# Design review: a nanobody against a YafQ family toxin from Pseudomonas

The binder covers a patch of the toxin built from three neighboring parts: a run of β-strand, an acidic loop, and the start of a helix. The target is a type II toxin-antitoxin system YafQ family toxin, and the binder is a nanobody of 122 residues. Both chains are numbered sequentially as shown, so binder positions do not follow an antibody numbering scheme.

Target sequence: MAKKPPKQAQNESPDPKRAALPRRVDYTAEFGKSWERHNRAGRSDMKAMREVMTMIWMGQPLPPSYRDHELRGEWEGTRECHVGGDFLLIYQATEREVVFVDLGTHSELFR

Starting binder sequence: QVQLQESGGGSVQAGGSLKLSCAASGRILVINYMGWFRQAPGQDREFVATISRRGSTKYADSVKGRFTISRDNAKNTGYLQMNSLKPEDTAVYYCAAGYGRRSTDEDLYDYWGQGTQVTVSS

Predicted starting complex, target first:
Amino acid sequence: MAKKPPKQAQNESPDPKRAALPRRVDYTAEFGKSWERHNRAGRSDMKAMREVMTMIWMGQPLPPSYRDHELRGEWEGTRECHVGGDFLLIYQATEREVVFVDLGTHSELFR
Amino acid sequence: QVQLQESGGGSVQAGGSLKLSCAASGRILVINYMGWFRQAPGQDREFVATISRRGSTKYADSVKGRFTISRDNAKNTGYLQMNSLKPEDTAVYYCAAGYGRRSTDEDLYDYWGQGTQVTVSS
Repeated sequence: MAKKPPKQAQNESPDPKRAALPRRVDYTAEFGKSWERHNRAGRSDMKAMREVMTMIWMGQPLPPSYRDHELRGEWEGTRECHVGGDFLLIYQATEREVVFVDLGTHSELFR
Repeated sequence: QVQLQESGGGSVQAGGSLKLSCAASGRILVINYMGWFRQAPGQDREFVATISRRGSTKYADSVKGRFTISRDNAKNTGYLQMNSLKPEDTAVYYCAAGYGRRSTDEDLYDYWGQGTQVTVSS
């Protein structure tokens, strides 16, 4: 049996004691392959990546140090942020949804 | 979830033309790549063509010069114009969509249509 969604108050101002719902999360097949590759290799900070992903799917603004920005050209419609050094996260997001598209170094993602 | 529906398949004499359409619906973020694959009876599914959101294309060698892929981003619809059709083009044609990089590898497409039959008579 499908669970009922929570009842939402229509047209009410946000209650300051309430937390926003997390975004729905999805992953591409490429993201999964890149995650496994970097996690198995052990040279990339996968904990930091998980922390950034958590902020994104919770709808929290990223600190400026992540340099979160839209991509252009063939990547139009996606965003990039810098997890640390040359370690990047590529994703798409709306107010309610996020898709993690890929992760890796600049040369792996943009060659 | 994204749902893809192909249309425009059918039967045609060799040398003829068909135009396939692929309409995407459902929960859609930006679809970066749309592609076409085909499968003839008893064969593996093979890549036909792919197009990025900005219109960059790639084609299988067997269809270059005869097939043209395009898309209408406002309608979330892709197209495959098939000209100079040959009997070896007979197959079920599948539309596919993905959020990542353009690819000829079917494993990198996240959503698939149910397929439409194209039959080319001698």

On the target, the strand surface runs through Q92, A93, T94, E97, V98 and V99, the loop spans G73 to T78, and the helical edge offers A29, E30 and K33, with T28 just before it. In the starting design, CDR1 lies on the strands, where the binder's L29 packs against Q92, T94, E97 and V99. CDR2 faces the loop, with S52 hydrogen-bonded to E74 and R54 paired with E76. CDR3 reaches the helix through L108 and D110, while its R101 packs on W75. All structures and binding effects described here were computed, and none has been measured. Each variant is compared with the parent, meaning the best design so far.

1. In the presence of L108Y, binding to the target is predicted to be unaffected, and the parent stays as it was. Position 108 is in CDR3, over the target's helix. The parent's leucine packs on E30, and the tyrosine packs on E30 and K33. L29, away in CDR1, loses its contact with E97. A larger aromatic ring seems to be tolerated here, but the extra contact with K33 brings no visible gain.

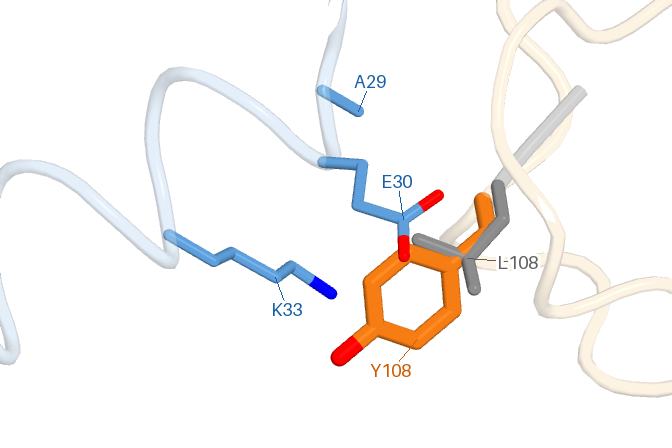
L108Y in close-up, with the old side chain in gray, the new one in orange, and target residues A29, E30 and K33 in blue. Dashes in these pictures mark polar contacts in a single prediction; the text follows the consensus of the predictions, so the two can differ.

2. Under N32W, binding to the target is predicted to be worse, so the mutation is dropped. N32 sits in CDR1 beside the acidic loop, where it only grazes the target's W75, E76, T78 and Q92. The tryptophan variant yields no reliable predicted placement, so its contacts cannot be compared. One plausible reason is size: an indole is much bulkier than the small polar side chain it replaces, and it may not fit between loop and strand.

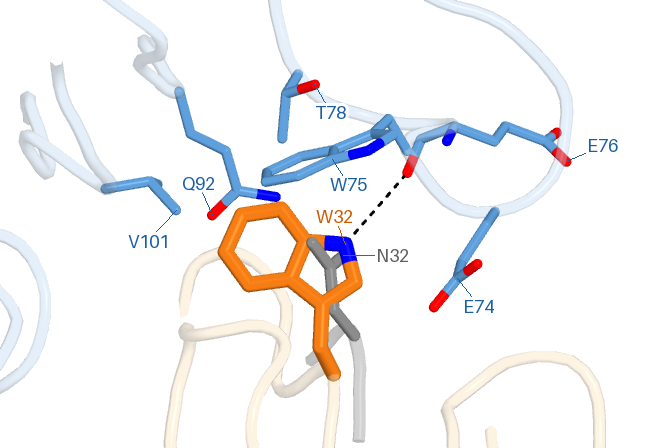
N32W in close-up, with target residues E74, W75, E76, T78, Q92 and V101.

3. Under R53Y, the affinity of this binder is predicted to move sharply upward, and the variant becomes the new parent. R53 is a CDR2 residue that makes only slight contact with the target's E76, despite its opposite charge. Y53 packs on both E74 and E76, and its backbone hydrogen-bonds to E74. Nearby, V30 now packs on E76 and R54 on E74, while L29 exchanges E97 for A93. The likely benefit is a broad aromatic side chain that settles against the loop where the arginine did not.

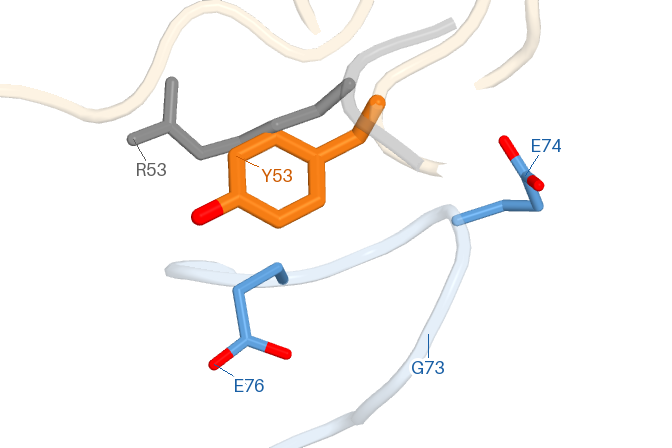
R53Y in close-up, with target residues G73, E74 and E76.

4. With V30N and D110S together, the binder may well bind the target far less avidly, by prediction, and the parent is kept. V30, in CDR1, packs on the target's E76 and G77 and hydrogen-bonds to Q92 through its backbone. D110, in CDR3, packs on T28 and hydrogen-bonds to the backbone of A29. Neither replacement has a trustworthy modelled position. The pair removes a hydrophobic side chain and a negative charge at once, so the loss cannot be assigned to either.

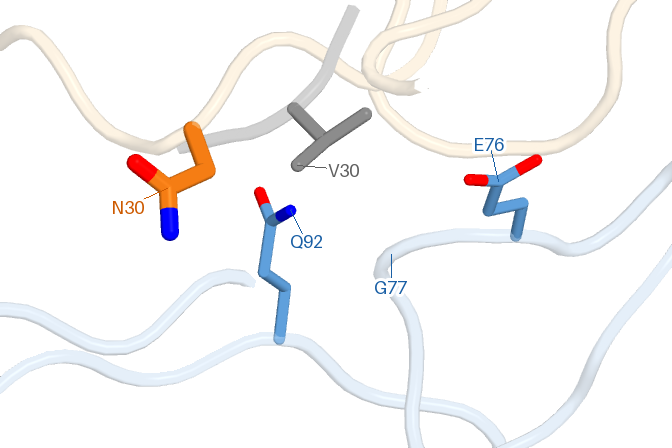
V30N in close-up, with target residues E76, G77 and Q92.

5. Relative to the parent, L29Y probably binds much worse, according to the prediction, and is not carried forward. L29 is the CDR1 residue that packs across the target's Q92, A93, T94 and V99. In its place, Y29 makes only a light contact with T94. R27 gains packing on R24, and R54 forms a salt bridge with E76, but neither appears to compensate. Tyrosine's polar hydroxyl may be poorly suited to a site that a purely hydrophobic side chain fills well.

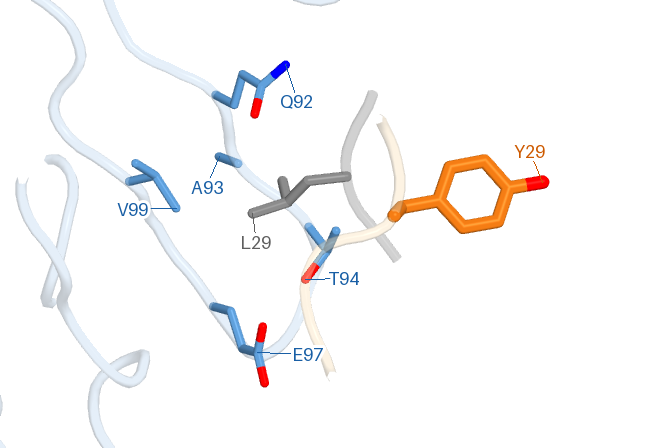
L29Y in close-up, with target residues Q92, A93, T94, E97 and V99.

6. In the presence of V30P, binding to the target is predicted to be greatly diminished, and the parent stands. V30 packs on the target's E76 and G77, and its backbone hydrogen-bonds to Q92. P30 merely brushes Q92 and T94, and the whole binder shifts in the model. S52 and Y53 lose their hydrogen bonds to E74, which new contacts from L29, R54 and R101 do not seem to offset. Proline has no backbone N–H and is rigid, so it probably disturbs this part of CDR1.

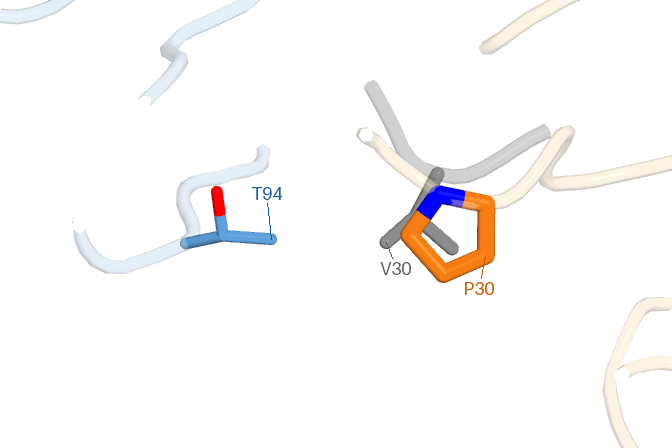
V30P in close-up, with the old binder laid onto the new pose and target residue T94 shown.

7. Under Y53S, binding to the target is predicted to be far worse, so the tyrosine is retained. Y53 packs on the target's E74 and E76 and hydrogen-bonds to E74 through its backbone. S53 holds no lasting contact with the target. The damage extends into CDR1: L29 no longer packs on A93, V30 on E76, or N32 hydrogen-bonds to Q92. A serine is probably too small to replace the packing surface of the aromatic ring.

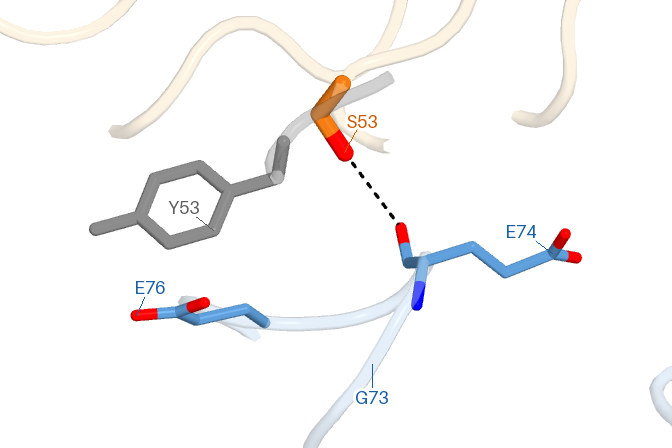
Y53S in close-up, with target residues G73, E74 and E76.

8. Under L29F, the affinity of this binder is predicted to move upward, and the variant becomes the parent. The leucine packs on the target's Q92, A93, T94 and V99. F29 keeps all four and adds E97 and V98, while R101 gains packing on W75. There are costs elsewhere, since Y99 leaves Q92 and Y111 loses its hydrogen bond to D26. The gain probably reflects a larger hydrophobic surface against the strands, without the hydroxyl that tyrosine would bring.

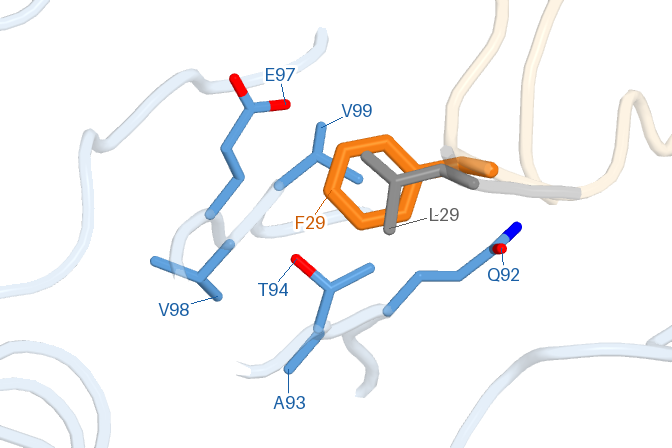
L29F in close-up, with target residues Q92, A93, T94, E97, V98 and V99.

9. With L108P, the binder may well bind the target far less avidly, again by prediction, and the parent is unchanged. L108 now packs on A29, E30 and K33 along the target's helix, and P108 keeps no stable contact there. I28 also lets go of T94 and E97, and Y53 loses its backbone hydrogen bond to E74. R27 gains a salt bridge with E97, evidently not enough to make up the difference. The smaller, more rigid proline probably cannot cover the helix as leucine does.

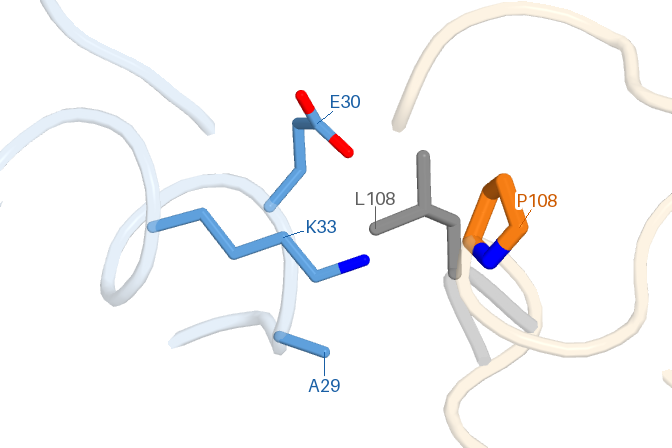
L108P in close-up, with target residues A29, E30 and K33.

10. Relative to the parent, F29Y with D107S probably binds much worse, as modelled, and the pair is set aside. F29 packs on six strand residues of the target, whereas Y29 packs on T94 alone. At position 107 in CDR3, aspartate lightly touches A29, and serine lightly touches A29 and K33. Y53 also loses its contacts with E74. The contact loss at 29 is the more conspicuous and resembles that of L29Y, but this variant does not separate the two mutations.

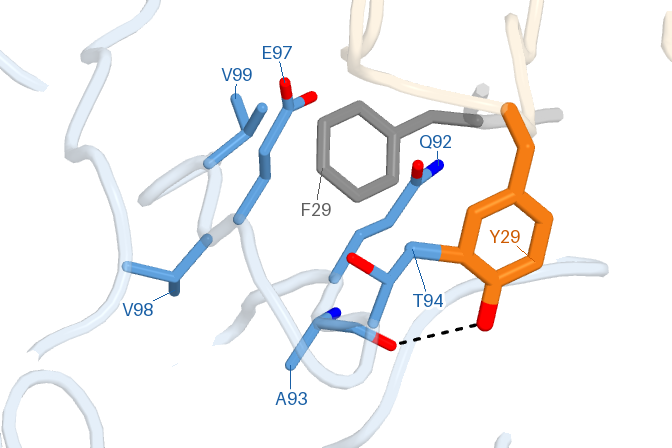
F29Y in close-up, with target residues Q92, A93, T94, E97, V98 and V99.

11. In the presence of G100L and D110R, binding to the target is predicted to be greatly diminished, and neither mutation is kept. G100, in CDR3, lies lightly against the target's E74, W75 and V101. D110 packs on T28 and hydrogen-bonds to the backbone of A29. The model does not settle on a dependable arrangement for the double variant. Added bulk at 100 and reversed charge at 110 could each be harmful, but their shares remain unknown.

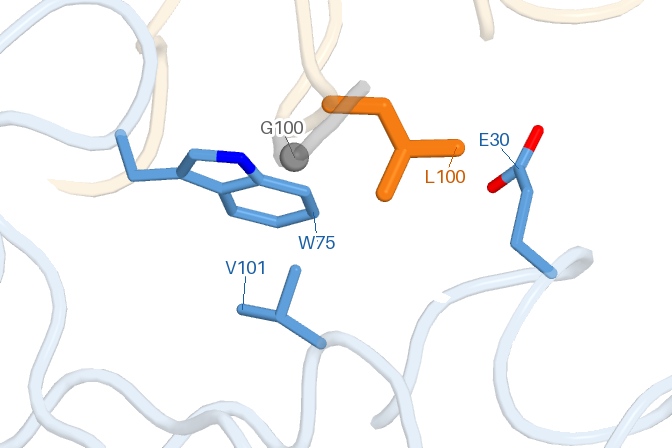
G100L in close-up, with target residues E30, W75 and V101.

12. Under R54V, binding to the target is predicted to be unaffected, and the parent keeps its arginine. R54, in CDR2, packs on the target's G73 and E74 and hydrogen-bonds to E74 through its backbone. V54 preserves the packing but loses that hydrogen bond, as does neighboring Y53. The positive charge therefore seems dispensable here. Why two lost hydrogen bonds cost so little is not clear from the contacts.

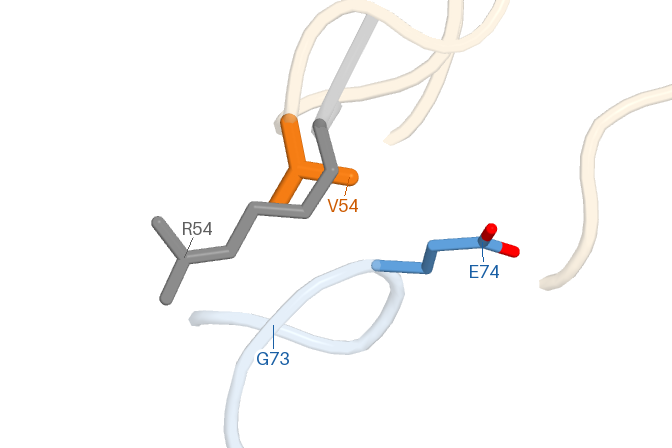
R54V in close-up, with target residues G73 and E74.

13. Under L108F, the affinity of this binder is predicted to move sharply downward, and leucine stays. L108 packs on the target's A29, E30 and K33, while F108 keeps only E30. The binder also shifts, so that I28 leaves T94 and E97, and V30 leaves E76. Phenylalanine is hydrophobic too, so hydrophobicity alone does not secure this site. The ring's size or shape may force the shift, although tyrosine was tolerated here in the starting design.

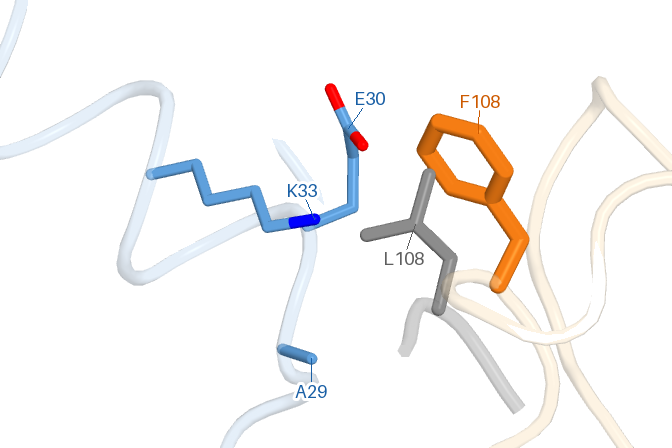
L108F in close-up, with target residues A29, E30 and K33.

14. With R54F and L108W, the binder may well bind the target far less avidly, by prediction, and the parent remains. R54 packs on the target's G73 and E74 in the loop, and L108 on A29, E30 and K33 in the helix. The modelled position of neither new aromatic residue can be relied on. Both mutations add a large ring, at opposite ends of the interface, and nothing here shows which does the harm.

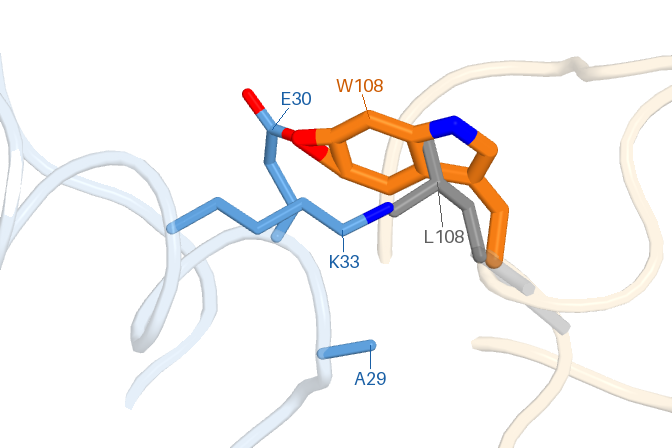
L108W in close-up, with target residues A29, E30 and K33.

15. Relative to the parent, D110N probably binds worse, in the model's estimate, and aspartate is kept. D110 packs on the target's T28 and hydrogen-bonds to the backbone of A29. N110 only skims Y27, T28 and A29. Asparagine is nearly the same size as aspartate but lacks its negative charge, so the charge itself probably helps hold this contact.

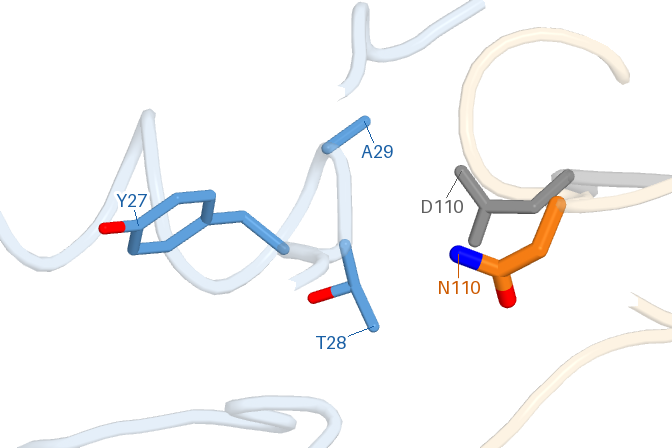
D110N in close-up, with target residues Y27, T28 and A29.

16. In the presence of I28S and S52T, binding to the target is predicted to be enhanced, and the pair enters the design. I28, in CDR1, packs on the target's T94 and E97, while S28 touches T94 only lightly. In CDR2, T52 keeps the hydrogen bond to E74 and adds packing on it, consistent with threonine's extra methyl group. R27 also gains a salt bridge with E97. The two mutations were made together, so their separate contributions are unknown.

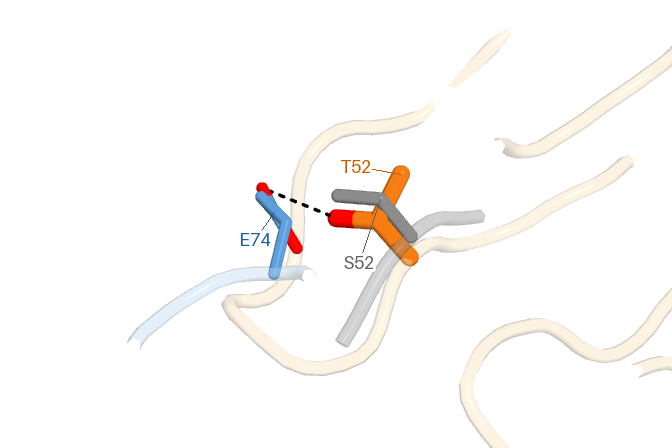
S52T in close-up, with target residue E74.

The best design overall is the product of variant 16. It carries I28S, L29F, S52T and R53Y, and its binding is predicted to be far better than that of the starting binder.

Final binder sequence: QVQLQESGGGSVQAGGSLKLSCAASGRSFVINYMGWFRQAPGQDREFVATITYRGSTKYADSVKGRFTISRDNAKNTGYLQMNSLKPEDTAVYYCAAGYGRRSTDEDLYDYWGQGTQVTVSS

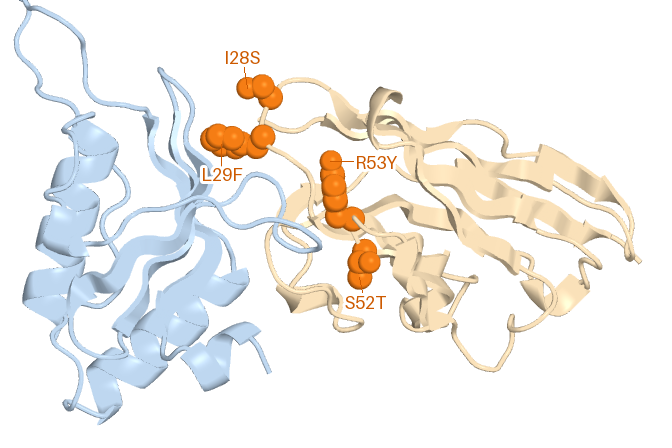
The whole final complex, with the target in pale blue, the binder in pale orange, and the side chains that differ from the start as orange spheres.

What this target wants, as far as the predictions go, is a binder that holds strands, loop and helix together. On the strands, they favor a large, purely hydrophobic residue at 29: phenylalanine over leucine, with tyrosine best avoided. V30 beside it is worth keeping, since proline is predicted to be very costly there and asparagine fared badly in a pair. Tryptophan at 32 is also disfavored.

Against the acidic loop, the predictions favor tyrosine at 53, where both arginine and serine fall well short. Threonine at 52 makes a sensible partner, though its benefit was only seen alongside I28S. Position 54 accepts arginine or valine, so charge is not essential there.

At the helix, leucine is the safest choice at 108. Proline and phenylalanine are predicted to be strongly harmful, and tyrosine was neutral only in the starting design. Aspartate at 110 should keep its negative charge, as even the close mimic asparagine is expected to weaken binding. Glycine at 100 is best left alone, although leucine there was tried only together with a change at 110.